User: A cysteine lies in one strand of the site I'm studying, on a ricin B lectin domain-containing protein from Polyporales.

The target sequence is: MASGFIDNGIYFIQNIGTGTVADLANGSSDNGTKVQGYSKRELNDPSASAQLWIITRVEHDEYTIRNANSCKYMDIKGGTTVDSTPVVACQGTGHRNQRWAIKRNDKKTAYVQCGEWQYVLLFVDSSETSNRHVCIDASYLDYGWGTENGTPMQIWAGIGPSTVHPLQLWHVVRA

The starting minibinder is: MRKLTREEREERAREALREAFEEAGLDPSDFDITDREYHRFAFIALNAKPELRDEIIEIFVEYLREK

This is the structural model for those sequences.
């Protein structure tokens, strides 16, 4: 499984289900800045750095994900692993809420989860009126997904790295 | 206040990459970097926070060794 690791590098993190990428809202360097879905920018766009993430392997198949525009780390807000918890960018702490497992299905496709927990990155349509999604499994094909720019990135219970559910899968695209 | 031309932005990007290699104590001529790779590395260096330059260069060098 050594060939399944992500090389340290600088990447766009593109959701297969939505086609949007992980984006730091307004490129802000503030702690707690929202990570959101946004249309992928070309590398020569001055705003592209908000969508560039330094992925570094820290141990086993665990990684940190750090924004190139702010130097901040992708973080589970408040360290709470419950459905709909926002993903934000914060200064580095070394804590498990800034550690991500990235499990490759093939050369480009990855399942990204928080540490040892079965919680995955997901863009959720901000127009939804409730936190109805408690658990994500193969039968959750019809819940809302967010394709609009600005859709918040959140964690949700996932069904594991063997999933074929496009909202739980990402292209980790070398920039 | 004038927006930079494409050429001016490309030149600034090349300058950023040269600065990043210099700050790391490395010479780009020691690596086999294609024009496309140089172009991509340059814009990444331009767009990223300067304090990340050492880390970014380390990533580029590791990539170049393994391609």
């Amino acid at each position: 499984m050594a060939s399944g690791f992500i090389d340290n590098g600088i990447y766009f993190i593109q959701n297969i289900g939505t086609g949007t990428v992980a984006d730091l809202a307004n490129g802000s360097s503030d702690n707690g800045t929202k990570v959101q879905g946004y249309s992928k920018r070309e590398l020569n766009d001055p705003s592209a750095s908000a969508q560039l993430w330094i992925i570094t392997r820290v141990e086993h198949d665990e990684y940190t994900i750090r924004n190139a525009n702010s130097c901040k780390y992708m973080d589970i807000k408040g360290g709470t692993t419950v459905d709909s918890t926002p993903v934000v960018a914060c200064q580095g702490t070394g804590h498990r809420n800034q550690r991500w497992a990235i499990k490759r299905n093939d050369k480009k496709t990855a399942y990204v989860q928080c540490g040892e927990w079965q919680y995955v990155l997901l863009f959720v349509d901000s127009s939804e009126t409730s936190n109805r999604h408690v658990c994500i499994d193969a039968s959750y094909l019809d819940y809302g997904w967010g394709t609009e720019n600005g859709t918040p990135m959140q964690i949700w219970a996932g069904i594991g790295p063997s999933t074929v559910h496009p909202l739980q899968l990402w292209h980790v695209v070398r920039a | 206040m004038r927006k930079l031309t494409r050429e001016e932005r490309e030149e600034r990007a090349r300058e950023a990459l040269r600065e990043a290699f210099e700050e790391a104590g490395l010479d780009p001529s020691d690596f086999d970097i294609t024009d496309r790779e140089y172009h991509r590395f340059a814009f990444i260096a331009l767009n990223a926070k300067p304090e990340l330059r050492d880390e970014i260069i380390e990533i580029f060098v590791e990539y170049l060794r393994e391609k």

How do they meet?

Advisor: The binder's third helix and the loop before it cover that cysteine, the target's Cys71, while its second helix lies against the target's Leu43 and Asn44. All structures and binding effects here are computed, not measured. Each trial alters the incumbent, the best design so far.

User: What comes of isoleucine in place of the binder's Ala48, with tryptophan in place of Ile56?

Advisor: The predicted effect is strongly negative. Ala48 originally grazes the target's Ala68, and Ile56 rests on its Ile10. The variant has no reliable pose; crowding is plausible, but either change could be responsible.

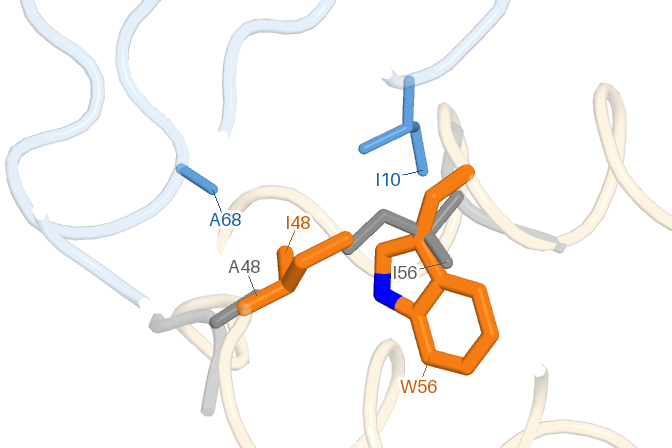
Isoleucine in place of Ala48 and tryptophan in place of Ile56 by the target's Ile10 and Ala68, with old side chains gray, new ones orange and target residues blue. Only one of the repeated predictions is pictured each time, with dashes for its possible hydrogen bonds; the text goes by what most predictions agree on, which may be fewer bonds.

User: Glutamate in place of Lys49, in the binder's loop?

Advisor: It scores far below the incumbent. Both residues make a backbone hydrogen bond with the target's Ala68 and touch its Asn69 and Cys71. Contacts don't explain the drop, though the reversed charge may matter.

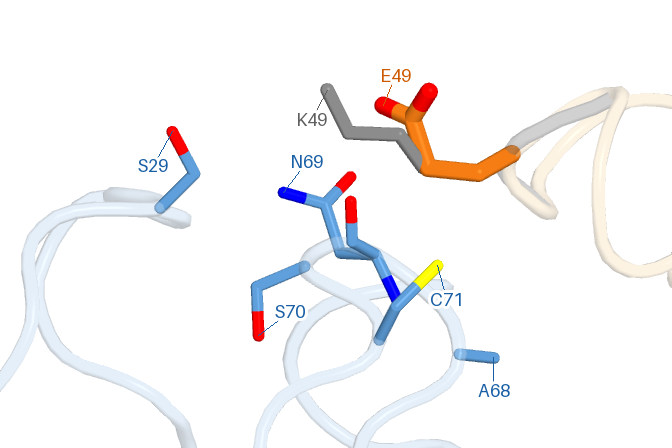
Glutamate in place of Lys49, with the target's Ala68, Asn69 and Cys71.

User: Valine in place of Leu52 and leucine in place of Glu66, both in the binder's third helix?

Advisor: The pair is predicted to bind much worse. Leu52 reaches the target's Ile54, Arg66, Ala68 and Cys71; the shorter valine keeps only Cys71. Replacing Glu66 removes a like charge near the target's Asp7, so lost packing is the likelier cause.

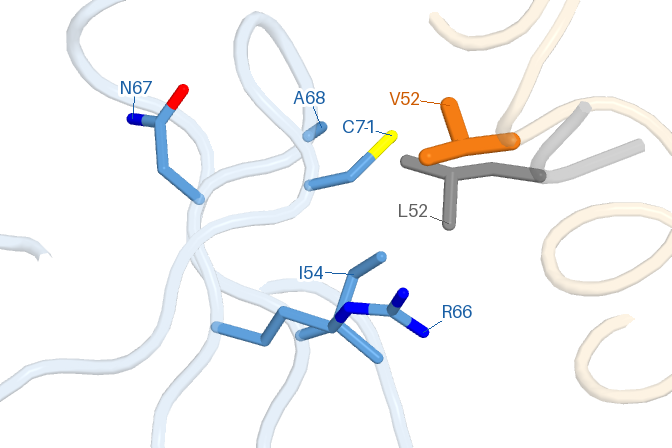
Valine in place of Leu52, with the target's Ile54, Arg66, Ala68 and Cys71.

User: And tyrosine in place of both Lys49 and Leu52?

Advisor: This is predicted to impair binding severely. No dependable pose emerges. Bulky rings may not fit where the original flexible side chains settle around the target's Ala68 and Cys71.

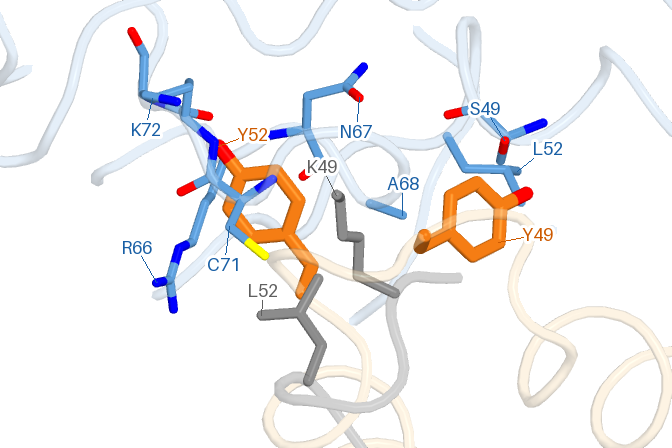
Tyrosine in place of Lys49 and Leu52, overlaid on the earlier pose near the target's Arg66, Ala68 and Cys71.

User: What about just isoleucine in place of Leu52?

Advisor: It also scores far below the incumbent. Isoleucine keeps the target's Ala68 and Cys71 but misses Ile54 and Arg66. The binder's Ala48 gains contact with Ala68, while its Asn47 loses a backbone hydrogen bond to the target's Ser49. These isomers differ in branching, which suggests that shape matters here.

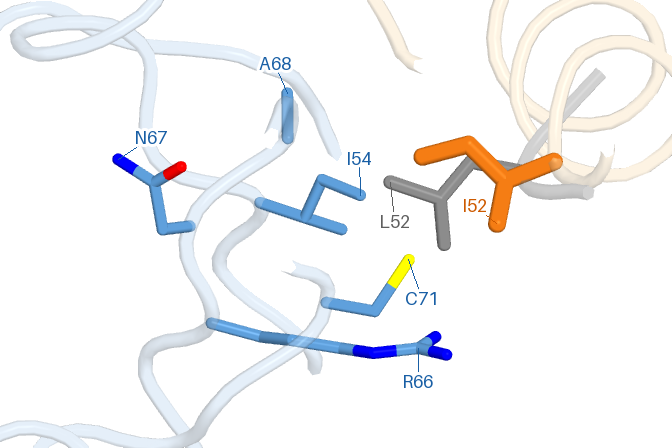
Isoleucine in place of Leu52, with the target's Ile54, Arg66, Ala68 and Cys71.

User: In the binder's second helix, glutamate in place of Ile44 and isoleucine in place of Asn47?

Advisor: The predicted effect is heavily negative. In the incumbent, Ile44 lies against the target's Ile10 and Ala175, and Asn47 hydrogen-bonds to its Leu43 backbone and Ser49. The variant's placement is uncertain. Burying a charge or losing a polar side chain could each account for it.

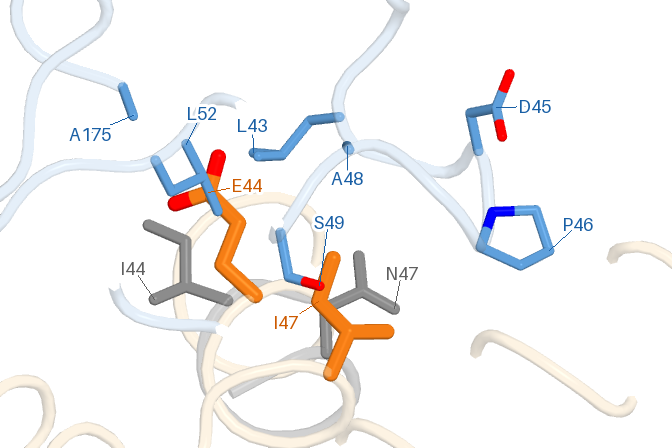
Glutamate in place of Ile44 and isoleucine in place of Asn47, overlaid on the earlier pose near the target's Leu43, Ser49 and Ala175.

User: Proline in place of Arg6, plus leucine in place of Ile59?

Advisor: Together they are predicted to improve binding, and both enter the incumbent. Neither residue at position 6, in the first helix, steadily touches the target. In the third helix, Leu59 keeps the target's Gly9 and Ile10 and adds Asn8, although the binder's Ile44 loses Ile10. Leucine may fit better, but its contribution isn't isolated.

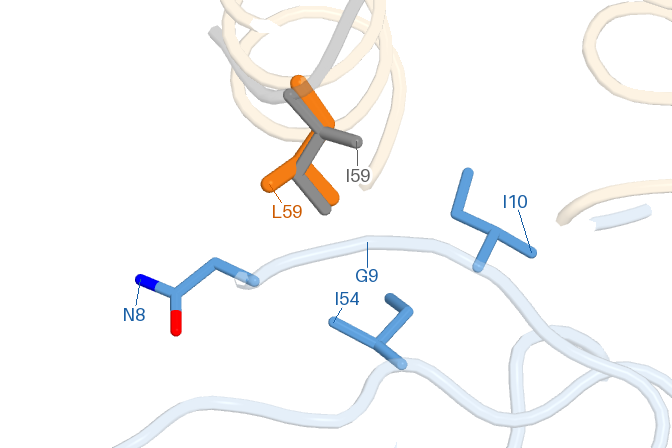
Leucine in place of Ile59, with the target's Asn8, Gly9 and Ile10.

User: Further along that helix, tyrosine in place of Phe60 and glutamine in place of Glu62?

Advisor: This variant is predicted to bind worse. Tyrosine presses on the target's Ile10, which phenylalanine only brushes, and position 62 still just skims its Asn8. The contacts offer no clear reason.

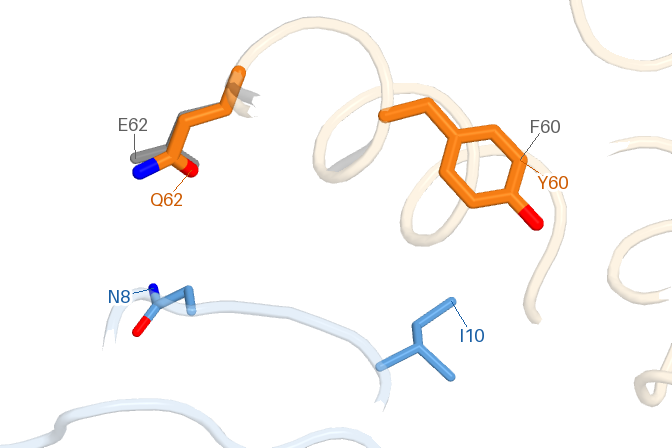
Tyrosine in place of Phe60 and glutamine in place of Glu62, with the target's Asn8 and Ile10.

User: Leucine in place of the loop's Ala48?

Advisor: That is predicted to impair binding greatly. Leucine leans harder on the target's Ala68, but the binder's Asn47 loses hydrogen bonds to the target's Asp45 and Ser49, and Lys49 loses its bond to Ala68. The extra bulk probably props the loop away.

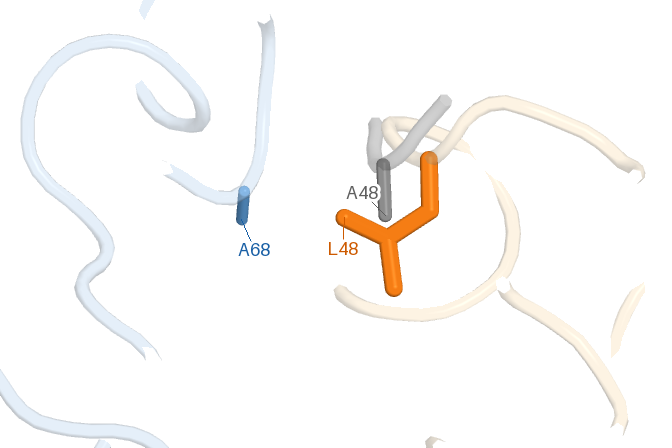
Leucine in place of Ala48, beside the target's Ala68.

User: Leucine in place of Glu10, in the binder's first helix?

Advisor: The predicted effect is neutral, so the incumbent stays. Neither side chain has lasting contact with the target.

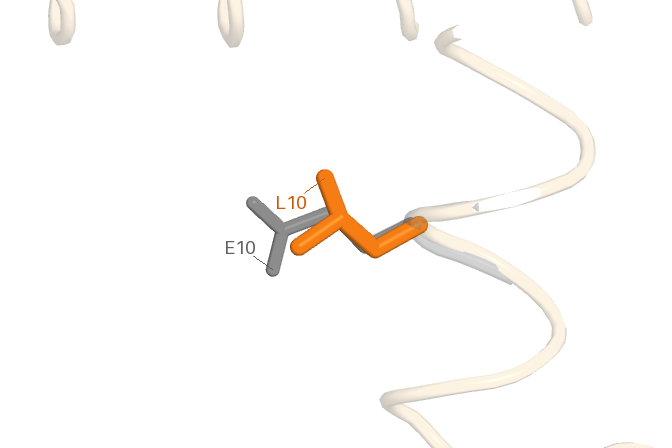
Leucine in place of Glu10, with no target residue close enough to draw.

User: Asparagine in place of Phe43, in the second helix?

Advisor: It scores about level with the incumbent and isn't kept. Like phenylalanine, asparagine touches the target's Leu43 and Asn44, and the binder's Asn47 picks up the target's Pro46. The aromatic ring seems dispensable.

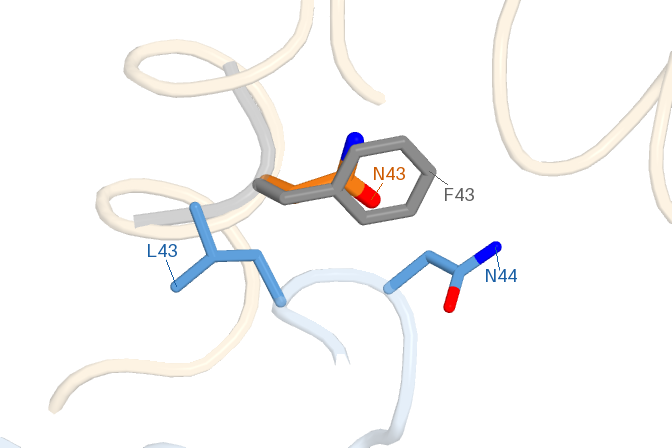
Asparagine in place of Phe43, with the target's Leu43 and Asn44.

User: Then arginine in place of Phe43, with tyrosine in place of Glu62?

Advisor: The combination is predicted to bind far worse. Arginine retains phenylalanine's contacts and adds a hydrogen bond to the target's Asn44 backbone. Tyrosine reaches the target's Asp7, and the binder's Glu66 no longer sits near it. Meanwhile, the binder's Asn47 loses its bond to the target's Asp45. Neither change can be singled out.

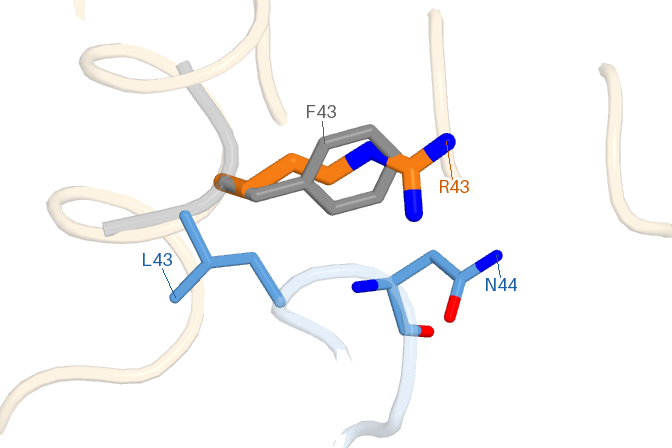
Arginine in place of Phe43, with the target's Leu43 and Asn44.

User: Proline in place of Leu52 and phenylalanine in place of Leu59?

Advisor: They score far below the incumbent. Proline keeps the target's Cys71 but gives up Ile54 and Ala68, while phenylalanine adds Ile54 to leucine's contacts. The binder's Asn47 trades bonds with the target's Asp45 and Ser49 for one with Asn69. Proline may distort the helix, though the ring could contribute too.

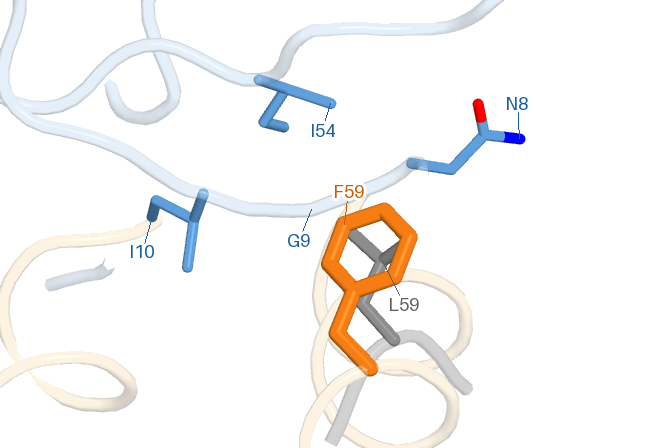
Phenylalanine in place of Leu59, with the target's Asn8, Gly9, Ile10 and Ile54.

User: Isoleucine in place of Pro28, in a binder loop?

Advisor: The predicted effect is positive, and this becomes the incumbent. Neither residue steadily contacts the target. Elsewhere, the binder's Ile44 regains the target's Ile10, and Asn47 gains Pro46 while losing its Asp45 bond. The benefit is presumably indirect, through how the helices sit.

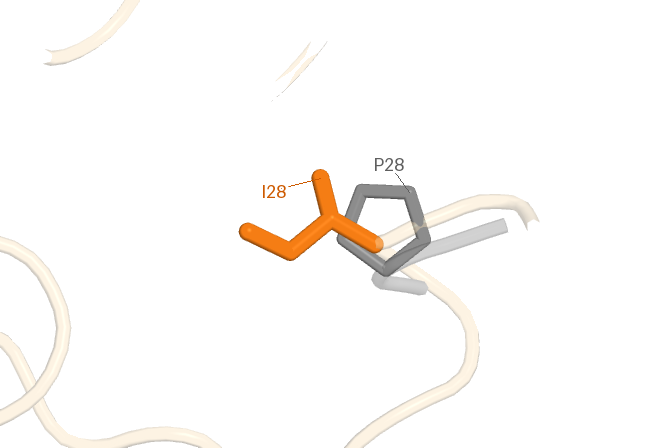
Isoleucine in place of Pro28, with no target residue within drawing range.

User: Glycine in place of Ala13 and asparagine in place of Glu66?

Advisor: These are predicted to impair binding. Position 13 stays clear of the target, and asparagine removes the like charge near its Asp7 without making a steady contact. Glycine may loosen the first helix, but that is an inference.

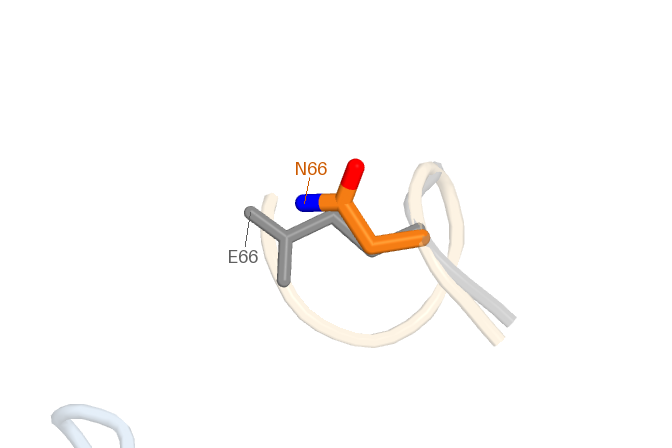
Glycine in place of Ala13 is out of view in this close-up of asparagine in place of Glu66, with no target residue nearby.

User: Which design comes out best, and what does this target want?

Advisor: The one carrying Pro6, Ile28 and Leu59, which scores far above the start with a confidently predicted interface.

Its sequence is: MRKLTPEEREERAREALREAFEEAGLDISDFDITDREYHRFAFIALNAKPELRDEIIELFVEYLREK

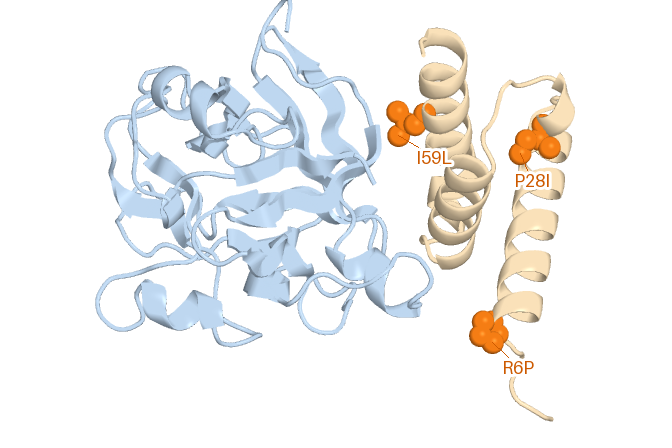
The final complex, with the target pale blue, the binder pale orange and the changed side chains as orange spheres.

The predictions favor leucine at binder position 52, against the target's Ile54, Ala68 and Cys71, preceded by a small residue at 48 and lysine at 49. They favor nonpolar side chains around the target's Ile10, supplied by Ile44, Ile56, Leu59 and Phe60, and a hydrogen-bonding Asn47, though these are tested only in paired changes. The binder's Arg40, Glu55 and Tyr63, never varied, meet the target's Ala175, Arg66 and Arg174 respectively. Position 43 tolerates phenylalanine or asparagine.

The predictions disfavor bulk at 48, glutamate at 49 and every replacement tried at 52. Above all, they caution against adding contacts at the expense of the backbone hydrogen bonds around binder positions 47 to 49.